Scientist: What surface does this binder cover? The target is the MntA family adenylyltransferase antitoxin of a type VII toxin-antitoxin system from Thermodesulfovibrio sp., and the binder is a 77-residue minibinder.

Target: MEKLRFYKISESQRERLLSILKKELYEDPNVILAYVFGSFIDRETEKFRDIDIALYLRDRFQSEKFLDYSLQLAVELESEIKKYPIDIVILNDAPLSLSFQATQGILLFCKDENLWIDFVTKVWSLYQDYEITSRTVLADMLEKHD

Starting binder: SNKKFRKKLKKIVEGLPDMSLEQRKKALGELLTQWQSETDDPDTASTIQKFKNKLPKTKTFGEVHGIIALSINLLHQ

The predicted pose of the binder on its target:
């Protein structure tokens, strides 16, 4: 039986960690956009398992290298903050639902504001239209098979 | 200072189900214009101008809600 591992931190420690993450990620020239999201920044939950980070990378970065890049960067960030696991998502090829979740988080920084604006407006347009439509379709299917 | 605009954004979000697309764009546009005129930070004013440039090009509820999300992201800076 595996133990559940959850962490709790104070508000001031959360702010300090966000500042460290912002600084370290900003210095990476490949990173255009960075969000922190998930339970680490959800003030209604008392605990979290890891720090979820979403990154948008420069256009010249090859997509087949996203996984190796994200794993290496997670190790480097974990070495800096020392206590908490880090999970990195690459927004360039993330599923729509994950991109929508990430953009509800805290923006650490943005190096290209036009790209940021276009990305968020597109994600929110596509996700809301899909979610509303799919709920309607599921509800209709359930009623018709009754 | 940002407390004022947080309250105004909250009021827009609470009223969304009763607004047409054009009513949503008008309400958000007025908020952004007032915020831009009251901020002392030129970087914030520049970012708000980019939101205002995008807003008239929006054609769906989701796109307008994206600009609301962007505004909330900026407010939390």
């Amino acid at each position: 039986m595996e133990k559940l591992r959850f962490y709790k931190i104070s508000e001031s420690q959360r702010e300090r960690l966000l500042s460290i993450l912002k600084k370290e990620l900003y210095e990476d020239p490949n990173v255009i956009l960075a969000y922190v999201f998930g339970s680490f920044i959800d003030r209604e939950t008392e605990k979290f398992r890891d720090i979820d980070i979403a990154l948008y990378l420069r256009d010249r970065f090859q997509s087949e290298k996203f996984l190796d890049y994200s794993l290496q960067l997670a190790v480097e960030l974990e070495s800096e903050i020392k206590k908490y696991p880090i999970d990195i998502v690459i927004l360039n090829d993330a599923p729509l639902s994950l991109s929508f979740q990430a953009t509800q988080g805290i923006l650490l920084f943005c190096k290209d504001e036009n790209l940021w604006i276009d990305f968020v407006t597109k994600v929110w347009s596509l996700y809301q239209d899909y979610e509303i439509t799919s709920r309607t379709v599921l509800a209709d299917m359930l009623e018709k098979h009754d | 200072s940002n407390k004022k605009f947080r309250k105004k954004l909250k009021k827009i979000v609470e009223g969304l189900p009763d607004m047409s697309l054009e009513q949503r764009k008008k309400a958000l546009g007025e908020l952004l214009t007032q915020w831009q005129s009251e901020t002392d930070d030129p970087d914030t004013a520049s970012t708000i101008q980019k939101f205002k440039n995008k807003l008239p090009k929006t054609k769906t509820f989701g796109e307008v809600h994206g600009i609301i999300a962007l505004s909330i992201n900026l407010l939390h800076q």

Colleague: Mostly a helical face, where the target's W116, I117, V120 and W124 form a hydrophobic patch beside the acidic E113 and D118. The binder's third and fourth helices cover it and reach the target's Y35 on a nearby strand. The structures and effects here all come from comparing computer predictions, and none is measured.

Scientist: The first round makes K50H and G66A. What do those binder residues touch?

Colleague: K50, in helix 3, forms a salt bridge with the target's E113, while G66, in helix 4, grazes V120, T121 and W124. Predicted affinity falls. H50 hydrogen-bonds to E113 and rests against I117, and A66 presses on the residues glycine grazed. Losing the charge pair or crowding the patch could each be responsible.

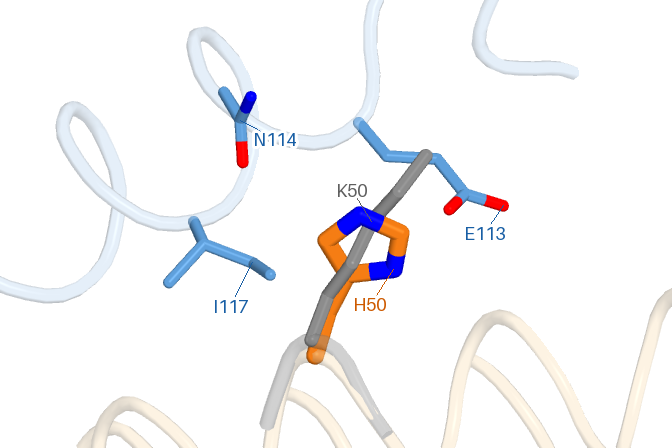
K50H near the target's E113, N114 and I117, with the old side chain gray, the new one orange and target residues blue. Throughout, dashed lines are the polar contacts of just the one model drawn; the text goes by what most predictions agree on, which may be fewer bonds.

Scientist: What about G62N with L70F, both in helix 4?

Colleague: G62 only brushes the target's W124, S125 and Q128, whereas L70 nestles against W116, I117 and V120. Computed binding goes down sharply, and no reliable complex emerges. A rigid ring may not fit leucine's space, though either edit could contribute.

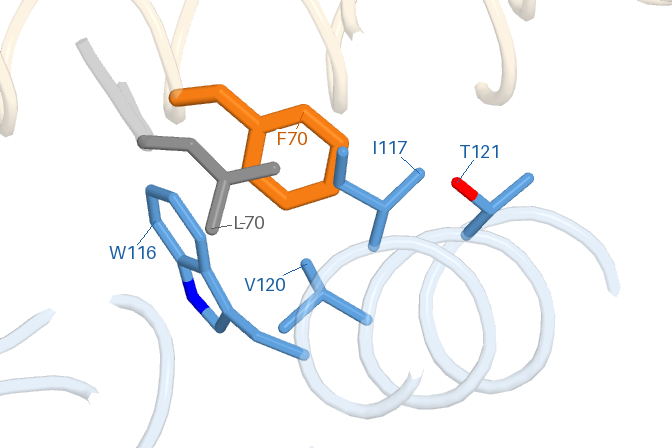
L70F beside the target's W116, I117, V120 and T121.

Scientist: And G62N with N73Q?

Colleague: Besides that lightly touching glycine, this replaces N73, which lies against the target's Y35 and W116 and hydrogen-bonds to Y35 and the G105 backbone. Predicted affinity is lower. N62 bonds to S134, and Q73 to Y35, W116 and the T103 backbone, but the binder's T60 loses its bond to S125. New hydrogen bonds need not repay a disturbed fit. Since G62N still permits a complex here, L70F looks the likelier cause of the previous collapse.

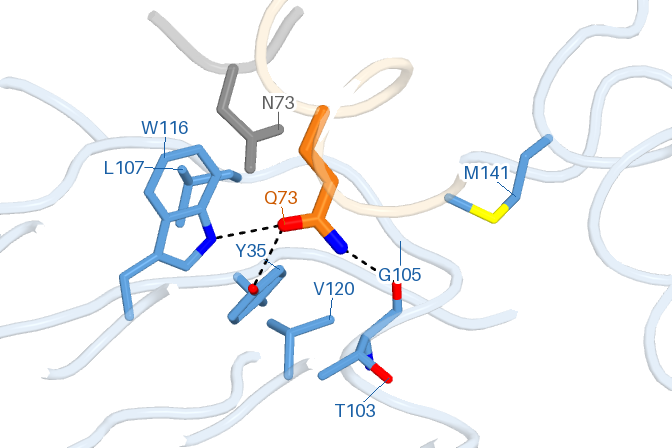
N73Q among the target's Y35, T103, G105 and W116.

Scientist: Suppose helix 4 takes H65Y and N73Y.

Colleague: H65 touches the target's W124 and hydrogen-bonds to Q128, and N73 bonds to Y35 and G105. The pair is predicted to be damaging. Y65 spreads from W124 to L138 and bonds to E131, while Y73 leans on L107 and W116 without asparagine's hydrogen bonds. The binder's Q77 also lets go of the L107 backbone. Those polar losses may outweigh the added packing.

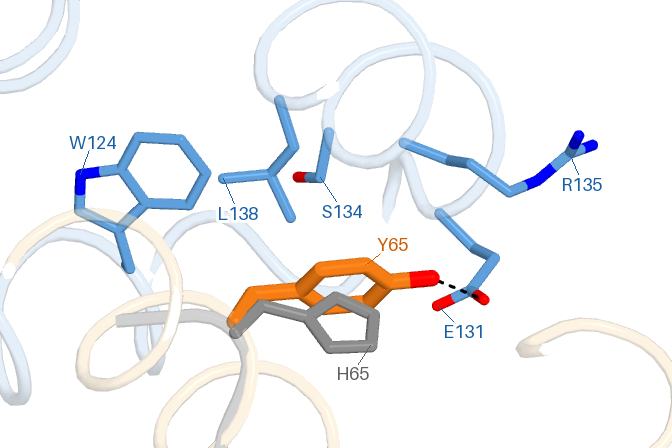
H65Y near the target's W124, E131, R135 and L138, with the old binder laid onto the new pose.

Scientist: How does N73Y do alongside G62Y?

Colleague: These replace the asparagine at the target's Y35 and the glycine skimming W124, S125 and Q128. Predicted affinity falls steeply, leaving no trustworthy pose. Y73 was accommodated before, so I suspect the added bulk at 62.

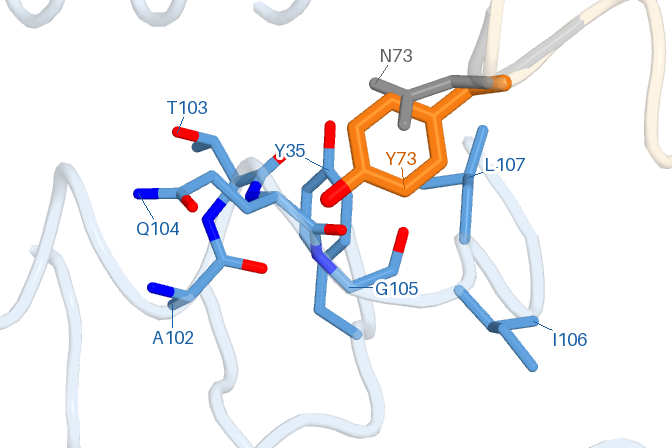
N73Y near the target's Y35, T103 and G105, with the variant laid onto the earlier pose.

Scientist: Next come T60S and L70A.

Colleague: T60, in a loop, hydrogen-bonds to the target's S125, and L70 sits on the hydrophobic patch. Computed binding goes down. S60 hardly reaches S125, and A70 keeps W116 but loses I117 and V120. The shorter side chains probably leave the interface underfilled.

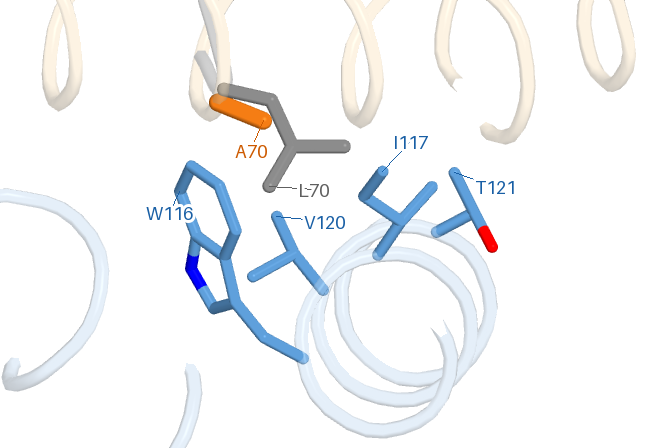
L70A facing the target's W116, I117, V120 and T121.

Scientist: What does L70R do alone?

Colleague: It replaces the leucine against the target's W116, I117 and V120, and is predicted to be severely damaging. No dependable complex forms, probably because burying a long, charged side chain among nonpolar ones is costly.

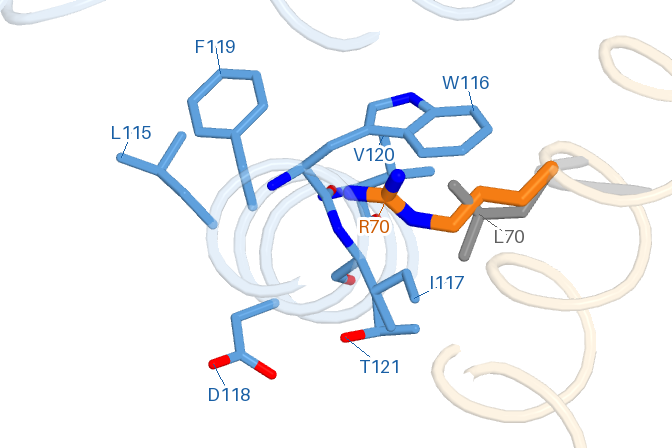
L70R by the target's W116, I117 and V120, with the variant laid onto the earlier pose.

Scientist: And K50N with L70A?

Colleague: The lysine pairs with the target's E113, and the leucine fills the patch. Predicted affinity is far lower, with no convincing pose. L70A still allowed a complex earlier, so losing the salt bridge as well may be too much.

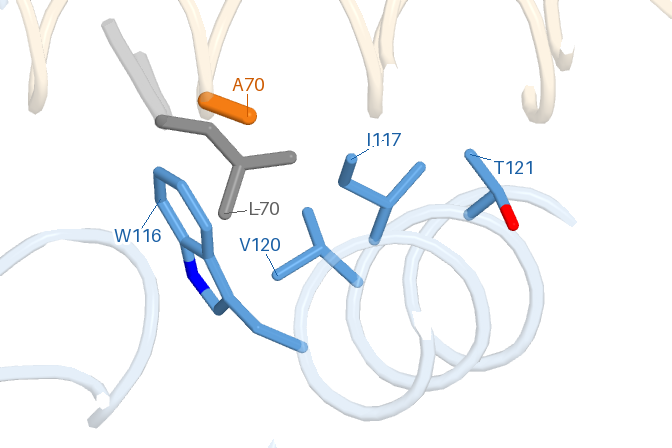
L70A near the target's W116, I117 and V120.

Scientist: What happens with K50Y and K54L in helix 3?

Colleague: K50 pairs with the target's E113, while K54 pairs with D118 and lies along I117 and T121. Computed binding goes down heavily, and the binder's placement becomes uncertain. Neither replacement carries a charge, which likely leaves those acids without partners.

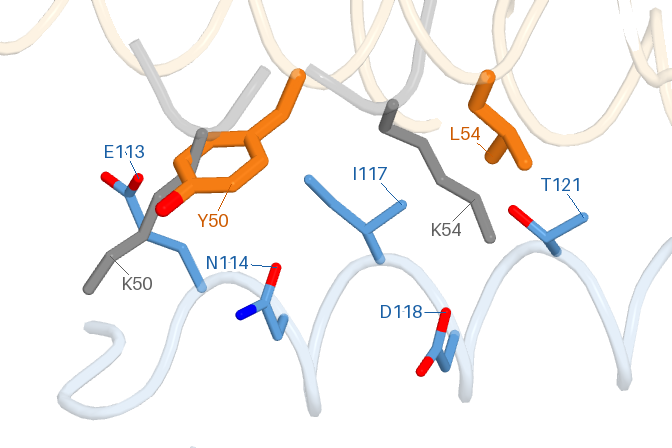
K50Y and K54L near the target's E113, I117, D118 and T121.

Scientist: Then K50R with G66R?

Colleague: These change the partner of the target's E113 and the glycine close to V120, T121 and W124. Predicted affinity falls a long way, with no reliable pose. Arginine preserves the charge at 50, so crowding at 66 seems likelier, but the two aren't separated.

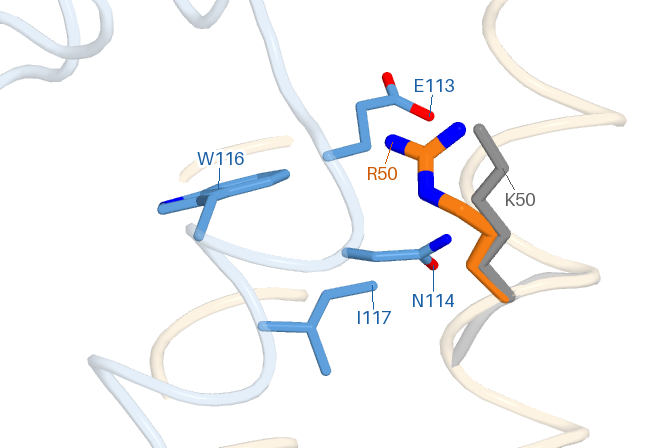
K50R near the target's E113, W116 and I117, with the variant laid onto the earlier pose.

Scientist: How about K50E by itself?

Colleague: Again the edited residue is the lysine paired with the target's E113. The edit is predicted to be highly damaging, and no credible complex remains. Acid would now face acid, presumably turning attraction into repulsion. The starting design is still the current lead.

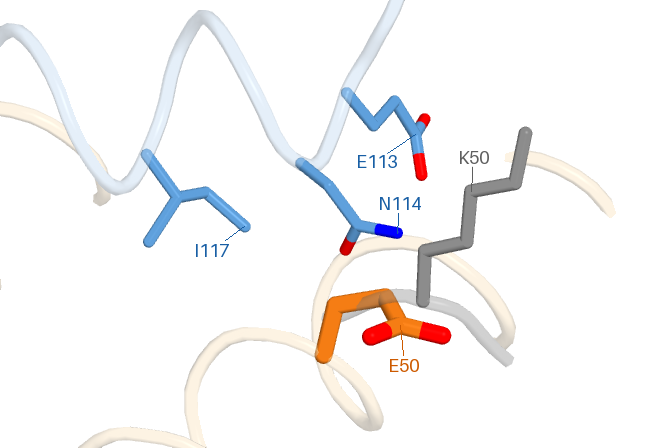
K50E beside the target's E113, N114 and I117.

Scientist: What of K10L in helix 1 and H76N in helix 4?

Colleague: Neither original residue touches the target consistently. Predicted affinity rises, and this becomes the current lead. L10 settles on the target's A139 and L142, while N76 touches H145 and hydrogen-bonds to the M141 backbone. The binder's R6 and I72 also engage L142 and L138, although T60 and Q77 lose their hydrogen bonds. Covering another nonpolar patch probably helps, but neither edit can take sole credit.

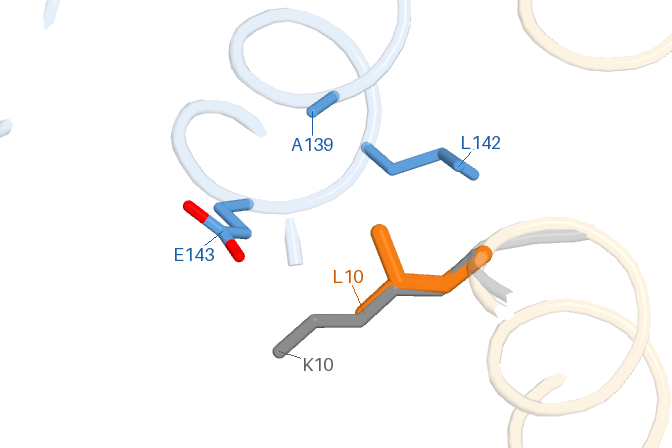
K10L by the target's A139, L142 and E143, with the old binder laid onto the new pose.

Scientist: From that lead, what do F61L and N73H do?

Colleague: F61, in helix 4, just brushes the target's E131. N73 touches W116 and bonds to Y35 and the backbones of T103 and G105. The pair is predicted to be tolerated, with little change, so the lead stays. L61 grazes Q128, and H73 retains the bonds to Y35 and T103 while touching L107. Histidine seems able to do much of asparagine's job.

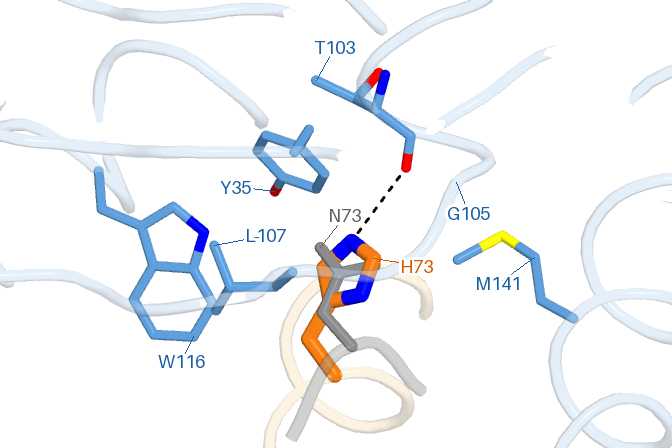
N73H among the target's Y35, T103, L107 and W116.

Scientist: And L9F with R24H?

Colleague: L9, in helix 1, rests on the target's L142, and R24, in helix 2, forms a salt bridge with E131. Predicted affinity is lower. F9 still meets L142, but H24 has no lasting contact, making the lost salt bridge the likely cost.

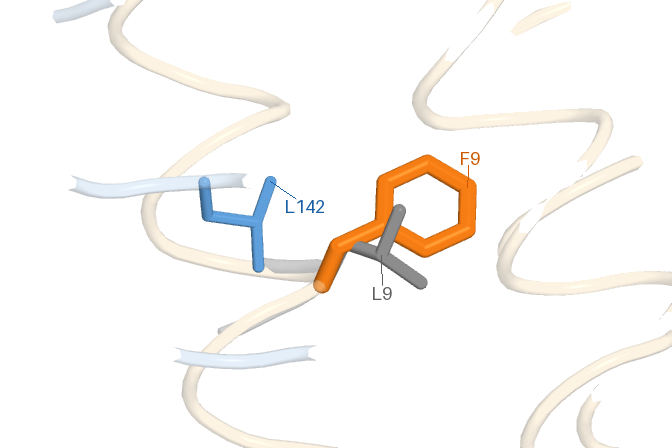
L9F against the target's L142.

Scientist: What follows from F61H and L75F in helix 4?

Colleague: F61 only skims the target's E131, and L75 only skims L142. Computed binding goes up, and both edits join the current lead. Yet H61 scarcely touches E131, and F75 has no consistent target contact, so their own contacts don't explain it. The effect may be indirect: the binder's R6 now rests on L142, while T60 and H65 bond to S125 and S134.

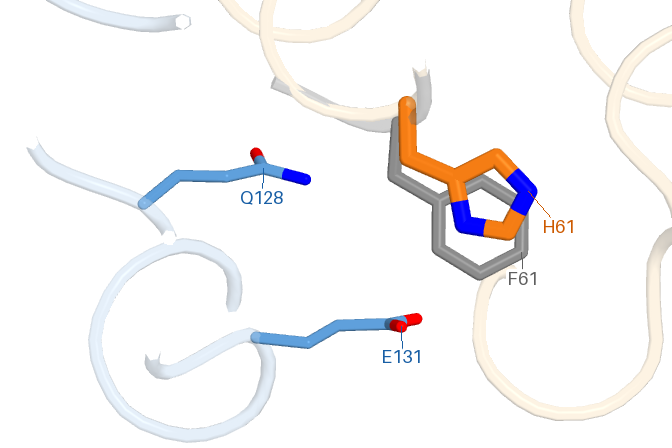
F61H near the target's Q128 and E131.

Scientist: What about L9F alone?

Colleague: L9 still lies on the target's L142. Predicted affinity is essentially unchanged, and the edit isn't kept. F9 makes the same contact, so either hydrophobic side chain seems to serve. That points further to R24H in the earlier pairing, although the lead differed.

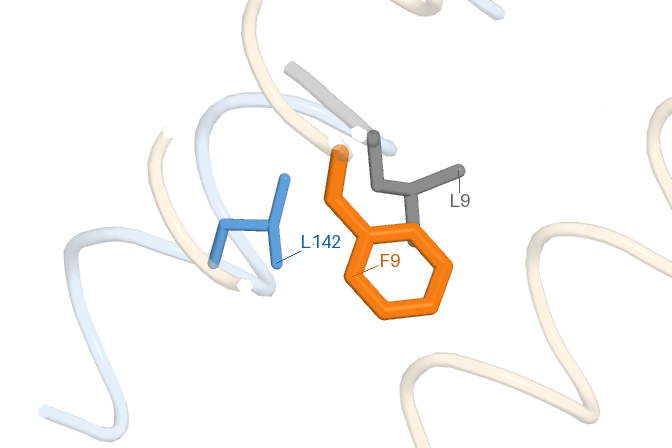
L9F next to the target's L142.

Scientist: And R24K?

Colleague: R24 holds the salt bridge to the target's E131. The edit is predicted to be advantageous and enters the current lead. K24 keeps the bridge, and the binder's P17 now touches E131, while H65 leaves L138. Lysine's slimmer tip may let this edge settle closer.

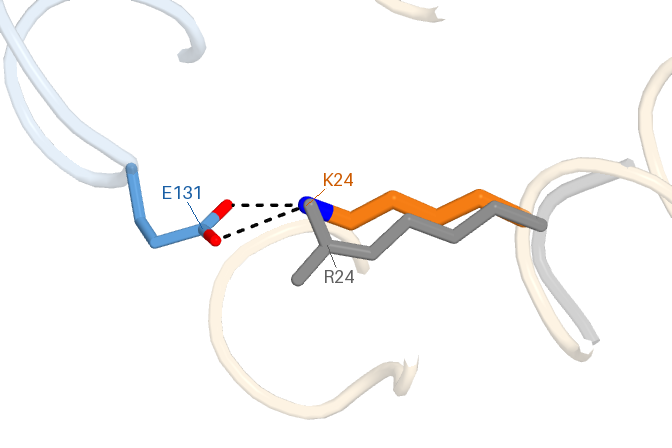
R24K with the target's E131.

Scientist: What does G66A do on its own?

Colleague: G66 sits just off the target's V120, T121 and W124. Predicted affinity falls, so glycine stays. A66 pushes against T121 and W124, and the binder's P17 loses E131. Even a methyl group may hold the helices apart, which fits the earlier losses with alanine or arginine here.

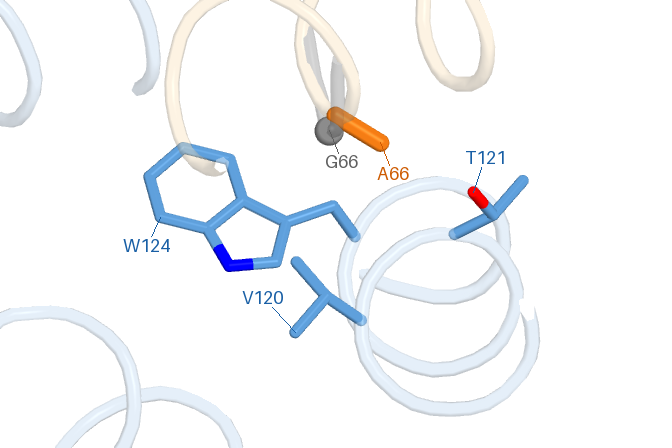
G66A facing the target's V120, T121 and W124.

Scientist: Which design comes out best overall?

Colleague: The one carrying K10L, R24K, F61H, L75F and H76N. Its predicted affinity is far higher than the starting design's, and its interface is modelled with confidence.

Final binder: SNKKFRKKLLKIVEGLPDMSLEQKKKALGELLTQWQSETDDPDTASTIQKFKNKLPKTKTHGEVHGIIALSINLFNQ

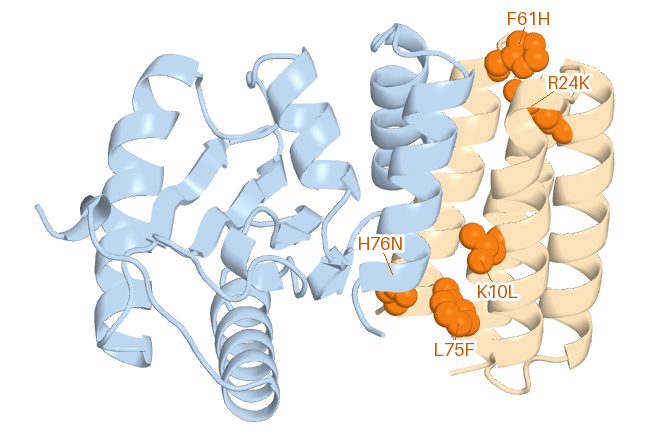
The final complex, with the target pale blue, the binder pale orange and side chains that differ from the start as orange spheres.

Scientist: So what does this target want from a binder?

Colleague: The predictions favor a close hydrophobic fit over the target's W116, I117 and V120, supplied by the binder's F51 and L70, with glycine at 66 leaving room near W124. They favor positive side chains at binder positions 50, 54 and 24, facing the target's E113, D118 and E131. Position 73 suits a compact hydrogen-bonding residue, asparagine or histidine, near the target's Y35. Hydrophobic residues at binder positions 9 and 10 cover the target's A139 and L142, with N76 reaching the M141 backbone.

They disfavor charge at 70, an acid at 50 and even alanine at 66. Paired edits also caution against resizing L70, adding bulk at 62 and giving up the salt bridges.